# Interface edits in a minibinder designed against methionine sulfoxide reductase B5

Target, peptide methionine sulfoxide reductase B5 from Lygus hesperus: MLQRFARITIKMGLQYRTTFSTMGGENWNKLTREEEQVIVHKGTEPPFSGKYLKWKEDGTFVCRRCQTQLFTSKSKFDSHCGWPAFDDAIPGAVKEVQDTRRPDAVEILCSSCGGHLGHVFRGERLTPANTRYCVNSLSIDFTDSKS

Starting 94-residue minibinder: EESVFDRLERYFRENYKEFLRDFAELYEENPEKIYEDFGGFVDEMARIELEKLREKGVDVPEEDLRKFLRRTLEMLRADPEGLEELVEWVKREQ

In silico complex, binder last:
């Protein structure tokens, strides 16, 4: 009980609250303007510009905003589309929304925080899963499996 | 070894701002075309980019370039509001 009060007081006195997101998530990362434009305002980062486009390390990709696990590196493949691509998502991690009138594309969101990830495409037969989650690098972070 | 698609990806990673200018220019000639005649939009983008690839000594089959560009352009057309913002951003950077 007393330890919780001390942490709260220290956080208030040391400005730890400046690291909290004010957008509804207690442990959400603070976003840059570019990240906010994609994650909150549903923008698309410029093609071929993203940090994770050629990323090959083993591990897990997490939501940049809320750190929910979204994709494993084993599902990442080279789609040559200009953004990171995955052919499978961690169960329950990704929500699909068809609120546009584009039947060949469906928006994907982090199921936990609602942050925009990108779009999913099916029918292309690029892998046996026949599914391409096309994800903005700005929407995700990487966690090394050995750490 | 390095596939045609790996070479195209490297080229566009190194030249993506020029690609975006080409995209924005073609888009603004007829903003409806990417939605109403996507195949025709892809074909015209491929014609534009193939000429530039030739100028830089990059030799690729046009059919492979069209397949490559189709995947990129499908992501851009999937988000009309984001597409408009990207086009506006490109214009401001010029």
């Amino acid at each position: 009980m007393l330890q919780r009060f001390a942490r709260i007081t220290i956080k208030m006195g040391l400005q730890y609250r400046t690291t909290f997101s004010t957008m509804g998530g207690e442990n959400w990362n603070k976003l840059t303007r570019e990240e906010e434009q994609v994650i909150v305002h549903k923008g698309t980062e410029p093609p071929f510009s993203g940090k994770y486009l050629k990323w090959k390390e083993d591990g897990t990709f997490v939501c940049r905003r809320c750190q929910t696990q979204l994709f494993t590196s084993k599902s990442k493949f080279d789609s040559h589309c200009g953004w990171p691509a995955f052919d499978d998502a961690i169960p329950g991690a990704v929500k699909e929304v068809q609120d546009t009138r584009r039947p060949d594309a469906v928006e994907i969101l982090c199921s936990s925080c609602g942050g925009h990830l990108g779009h999913v495409f099916r029918g292309e037969r690029l892998t046996p899963a026949n599914t391409r989650y096309c994800v903005n690098s700005l929407s995700i972070d990487f966690t090394d499996s050995k750490s | 070894e390095e596939s045609v698609f790996d070479r195209l990806e490297r080229y566009f990673r190194e030249n993506y701002k020029e690609f975006l200018r080409d995209f924005a220019e073609l888009y603004e000639e007829n903003p409806e075309k990417i939605y109403e005649d996507f195949g025709g939009f892809v074909d015209e983008m491929a014609r534009i980019e193939l000429e530039k690839l030739r100028e830089k000594g990059v030799d690729v089959p046009e059919e492979d370039l069209r397949k490559f560009l189709r995947r990129t352009l499908e992501m851009l057309r999937a988000d009309p509001e984001g597409l408009e913002e990207l086009v506006e951003w490109v214009k401001r950077e010029q």

The target site consisted largely of loops, including the stretches K42–S49 and S79–W83, together with strand residues H119, F121 and C134. Binder helix 1 lay against target P47, F48, L53, K54 and H80, helix 3 ran from F48 past W83 to the strands, and helix 4 reached Q37 and P46.

All structures and binding changes here came from computational modelling, and none was measured. Each mutant was built on and compared with the reference, the best design up to that point, which was initially the starting binder.

## Y16->W/L76->A

Y16->W/L76->A produced much looser predicted binding than the reference. In helix 1, binder Y16 had touched target F48 and S49, whereas tryptophan met P46 and S49. In helix 3, shortening L76 left only a glancing contact with target W83. Both edits thus gave up packing against an aromatic ring, and either could have been responsible.

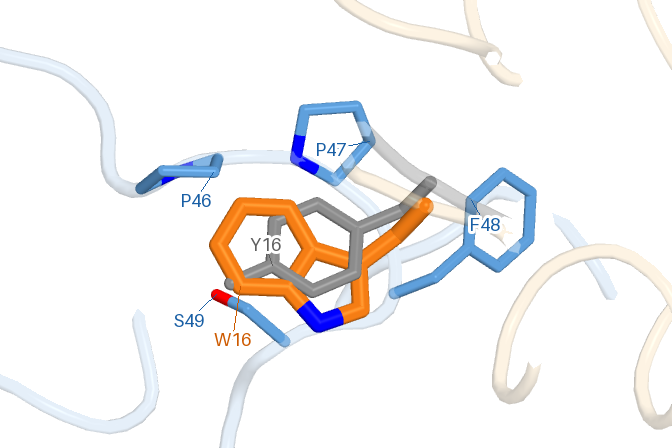
Y16->W near target P46, P47, F48 and S49, with the old side chain gray, the new one orange and target residues blue. Here and below, any dashes link polar atoms that lie close in one sampled model; some don't hold up in repeat predictions, and the text doesn't count them.

## R13->V/T72->V

The predicted verdict on R13->V/T72->V was a severely impaired binder. In helix 1, binder R13 had spanned target F48, L53 and K54, but valine reached only F48. In helix 3, V72 kept the threonine's contacts with target P47, F48 and W83 but had no hydroxyl to hydrogen-bond to the C81 backbone. The two losses could not be separated.

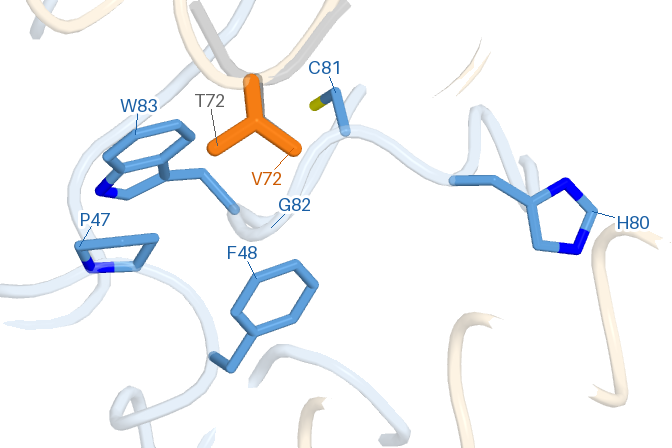
T72->V among target P47, F48, C81 and W83.

## F68->L/A78->I

F68->L/A78->I, both in helix 3, was predicted to be unfavorable for binding. Binder F68 had bridged target F48 and H80, while leucine retained only F48. The bulkier I78 met target A105 and F121 instead of H119, and binder M75 lost target T44 and H119. Crowding at 78 or the missing ring at 68 may have contributed.

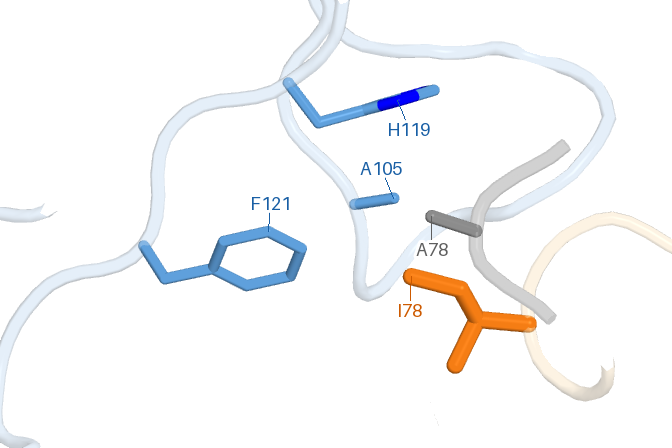
A78->I near target A105, H119 and F121.

## Y16->N/F68->E

With Y16->N/F68->E, predicted affinity declined from the reference. Binder N16 hydrogen-bonded to the backbone of target P47 in place of packing against F48 and S49, and binder E68 kept target H80 but not F48. Binder D6 and E9 also lost H80. Polar side chains were probably poor substitutes for two rings around F48, although E9 now touched it.

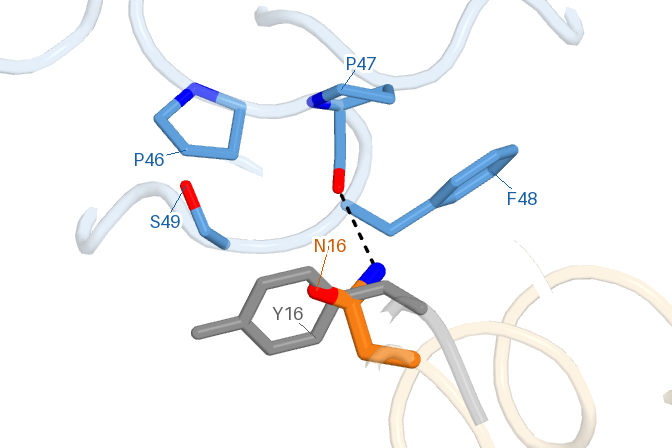
Y16->N beside target P46, P47, F48 and S49.

## F68->M/M75->K

For F68->M/M75->K, predicted association was strongly disfavored relative to the reference. The mutant could not be placed reliably on the target, so its contacts were unknown. Binder M75, in helix 3, had occupied a pocket lined by target T44, W83, G118, H119, F121 and C134. Burying a charge there would plausibly be costly, but the ring at 68 had also been removed.

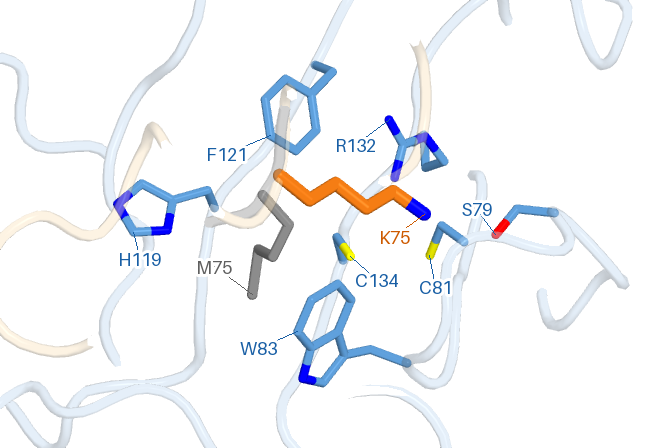
M75->K, laid onto the earlier design's pose, near target W83, H119, F121 and C134.

## R13->D

The R13->D mutant was predicted to bind far worse. Binder D13 formed a salt bridge with target K54 but no longer reached F48 or L53, and binder E9 lost its own bridge to K54. The edit therefore only exchanged one ion pair for another, suggesting that the arginine's long, partly nonpolar side chain mattered more than an opposite charge.

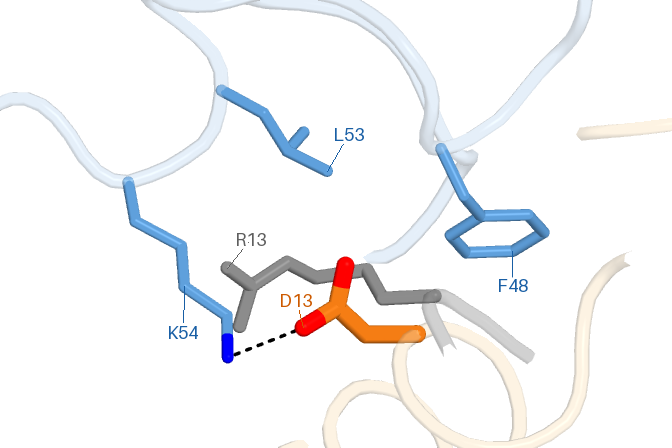
R13->D beside target F48, L53 and K54.

## R13->N/R77->V

R13->N/R77->V loosened modelled binding relative to the reference. Binder N13 hydrogen-bonded to the backbone of target F48 but gave up the arginine's packing. In helix 3, binder V77 touched target R102, and the salt bridge from R77 to target D104 disappeared. The result was consistent with a need for reach at 13, though the lost bridge could also have mattered.

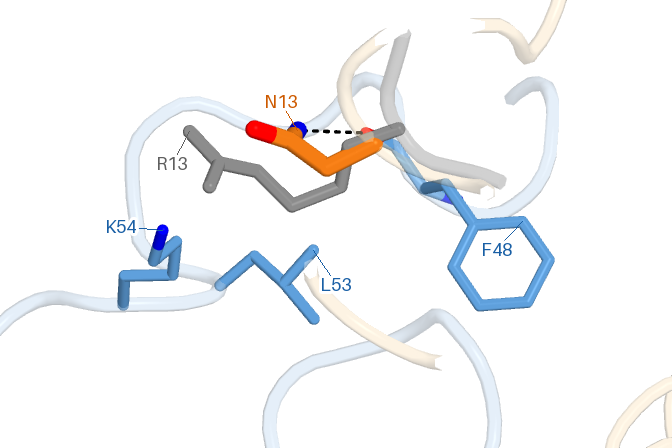
R13->N beside target F48, L53 and K54.

## F12->E/L86->F

F12->E/L86->F was computed to be a greatly impaired binder. No dependable bound arrangement emerged. Binder F12, in helix 1, had rested against target F48, and L86, in helix 4, against target P46. A charge beside F48 or excess bulk beside P46 might have disrupted the fit, but neither edit was tested alone.

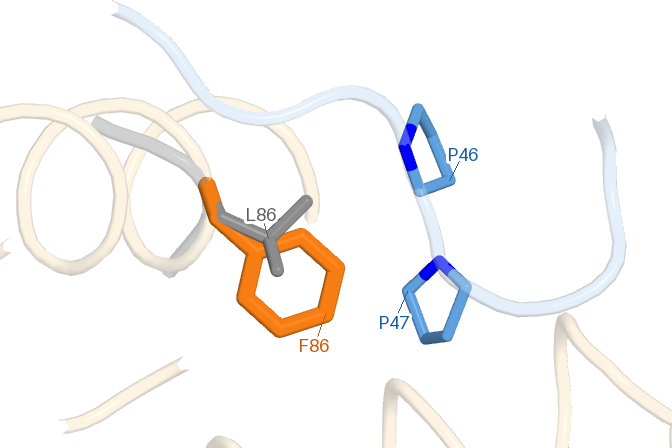
L86->F, laid onto the earlier design's pose, near target P46 and P47.

## R71->Y

The predicted effect of R71->Y on binding was neutral. In helix 3, binder R71 had touched target C81 and hydrogen-bonded to the S79 backbone. Tyrosine lost that bond but kept C81 and added E124, L126 and R132. Broader packing apparently offset this and several losses elsewhere. The starting binder remained the reference, with no edit yet carried forward.

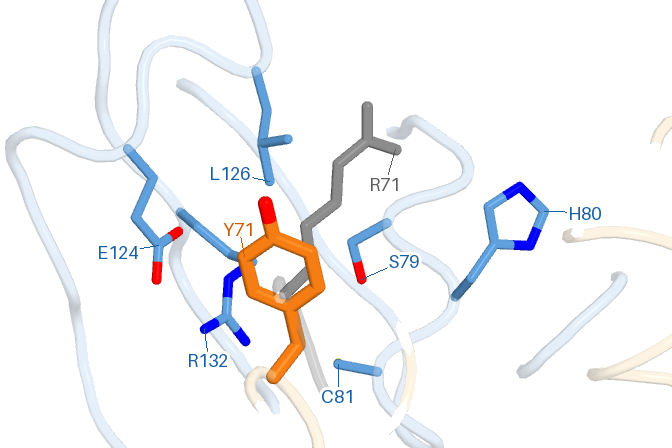
R71->Y near target S79, C81, E124, L126 and R132.

## T72->A

T72->A brought a steep decline in predicted affinity. Binder A72 touched target F48 and C81 but lost P47, W83 and the hydrogen bond to the C81 backbone. Nearby, binder M75 lost target H119 and F121. This single edit suggested that threonine both filled the space between two target loops and helped seat helix 3.

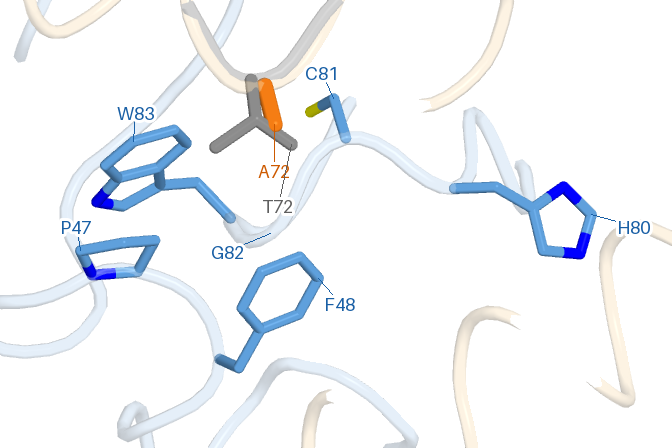
T72->A among target P47, F48, C81 and W83.

## Y35->R/T72->V

For Y35->R/T72->V, modelled association was disfavored relative to the reference. Binder loop residue Y35 had only grazed target R102, and arginine pressed against it, bringing positive charges together. Binder V72 again preserved packing without the hydrogen bond to target C81. Every replacement tried at 72 had lost that bond, which implicated the hydroxyl, although repulsion at 35 may have contributed here.

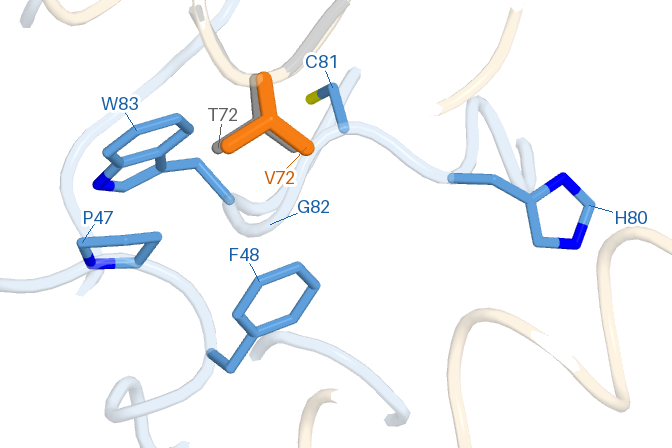
T72->V near target P47, F48, C81 and W83.

## A78->E

The A78->E mutant was expected to bind much worse. Binder E78 left target H119 for F121 and brought its carboxylate close to target D104. Binder E74 lost F121, and helix 1 shed contacts with target F48 and K54. Charge repulsion was a likely cause, and the earlier isoleucine mutant hinted that size also counted.

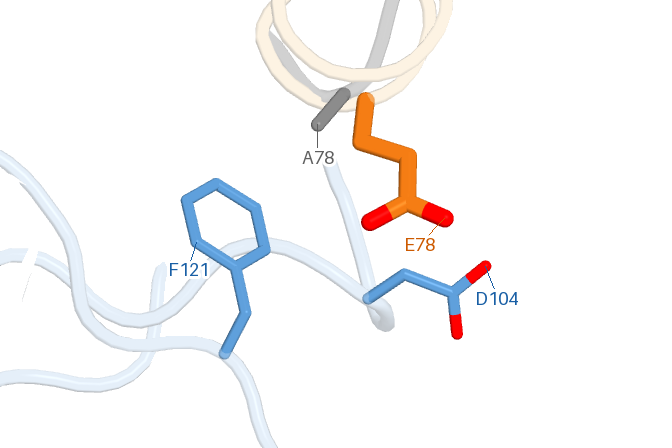
A78->E near target D104 and F121, with the old binder laid onto the new pose.

## M75->L

M75->L produced far looser predicted binding than the reference. Binder L75 retained target W83, F121 and C134 and gained C81, but lost T44, G118 and H119. The salt bridge between binder R77 and target D104 also broke. Since both side chains are hydrophobic, leucine's branched shape probably fitted the pocket poorly.

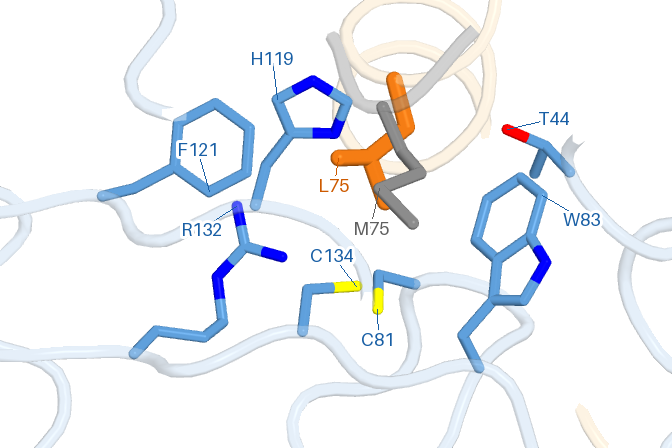
M75->L among target T44, C81, W83, H119, F121 and C134.

## D6->E/R13->Y

The computed verdict on D6->E/R13->Y was a badly impaired binder. In helix 1, binder E6 stayed near the like-charged target D78 and lost the hydrogen bond to target H80, which binder E9 took up. Binder Y13 touched target L53 alone, without F48 or K54. Bulk apparently could not replace arginine's flexible reach, though the edit at 6 confounded the comparison.

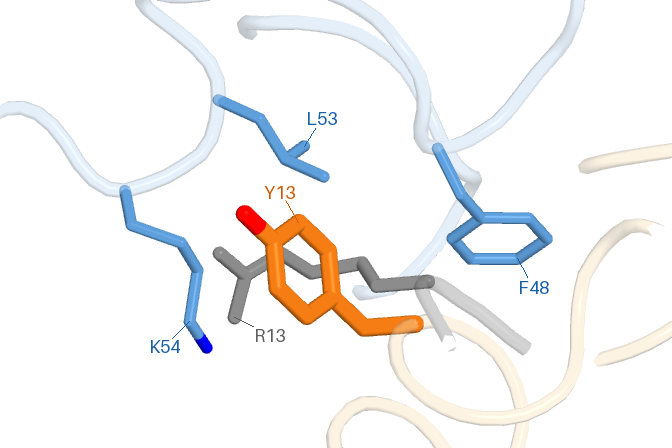
R13->Y beside target F48, L53 and K54.

## E85->M/W89->Q

E85->M/W89->Q, both in helix 4, was predicted to be favorable for binding. Binder E85 had hydrogen-bonded to target Q37, whereas methionine lay against Q37, H41 and G43. Binder W89 had made no persistent target contact, and glutamine brushed P46, which binder L20 now also met. Wider packing was a plausible explanation, but neither edit could be credited alone. Both were carried forward into a new reference.

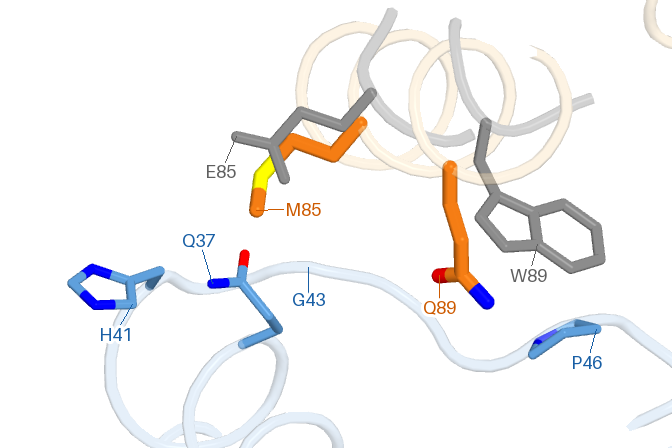
E85->M/W89->Q near target Q37, H41, G43 and P46.

## M75->H

M75->H improved predicted affinity over the updated reference. In that design, binder M75 touched target W83, F121 and C134, and histidine touched the same residues. Binder F19 gained target F48, but the contacts did not clearly explain the improvement. A flat, largely uncharged ring may have suited the aromatic pocket better than methionine, branched leucine or charged lysine. The edit joined the reference.

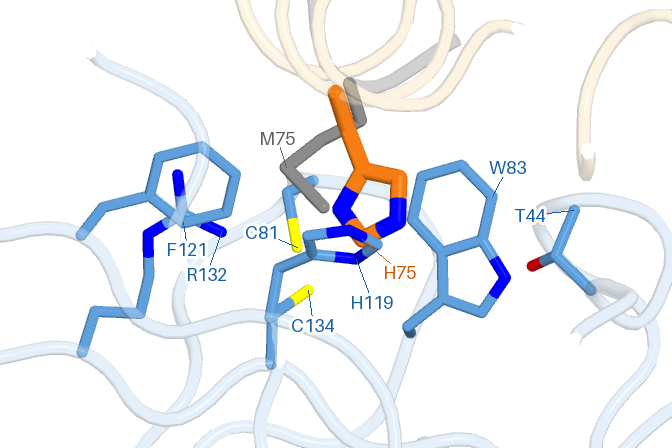
M75->H among target W83, F121 and C134.

## F68->R

For F68->R, predicted association was disfavored relative to the reference. Binder R68 touched and hydrogen-bonded to target H80 but lost F48, while binder E9 exchanged packing against H80 for K54. Like leucine and glutamate, arginine held only one of the two target rings, suggesting that phenylalanine's value lay in spanning both. The edit was not retained.

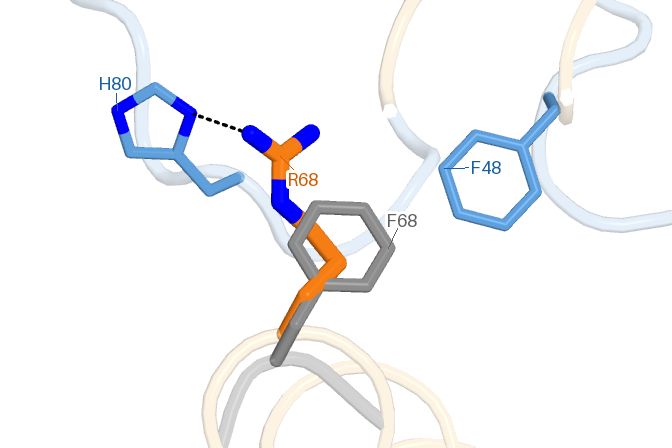
F68->R beside target F48 and H80.

## The resulting design and the target's preferences

The best design carried M75->H/E85->M/W89->Q: EESVFDRLERYFRENYKEFLRDFAELYEENPEKIYEDFGGFVDEMARIELEKLREKGVDVPEEDLRKFLRRTLEHLRADPEGLEMLVEQVKREQ

It was predicted to bind far better than the starting binder, and its interface was modelled with confidence.

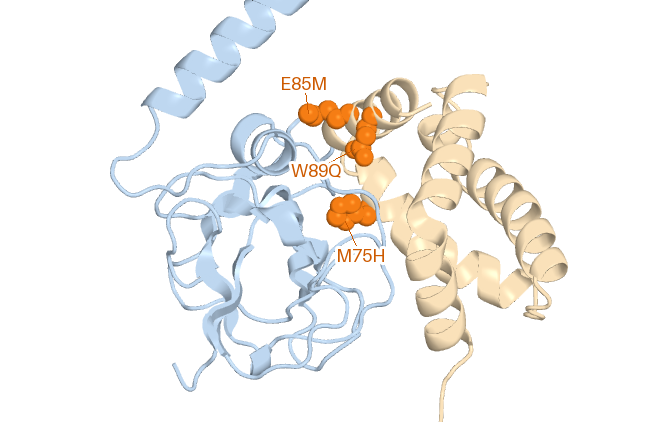
The whole final complex, with the target pale blue, the binder pale orange and side chains differing from the start as orange spheres.

The predictions favored a binder that enclosed target P46–F48 with aromatic and long side chains. Binder F12, Y16, F19 and F68 all met F48, with F68 also reaching H80, while R13 extended to L53 and K54 beside the salt bridge from binder E9. Single edits supported R13 and F68, whereas F12, Y16, L76 and L86 were changed only in pairs.

Along helix 3, the predictions favored threonine at 72, for its packing and its hydrogen bond to target C81, histidine at 75 against target W83, F121 and C134, and a small residue at 78. Position 71 accepted either arginine or tyrosine. In helix 4, methionine at 85, against target Q37 and G43, was favored together with glutamine at 89.

The predictions argued against trading packing around target F48 for a hydrogen bond or salt bridge, shortening binder residue 13, removing the hydroxyl at 72, placing leucine or probably lysine at 75, and putting an acid at 78 near target D104.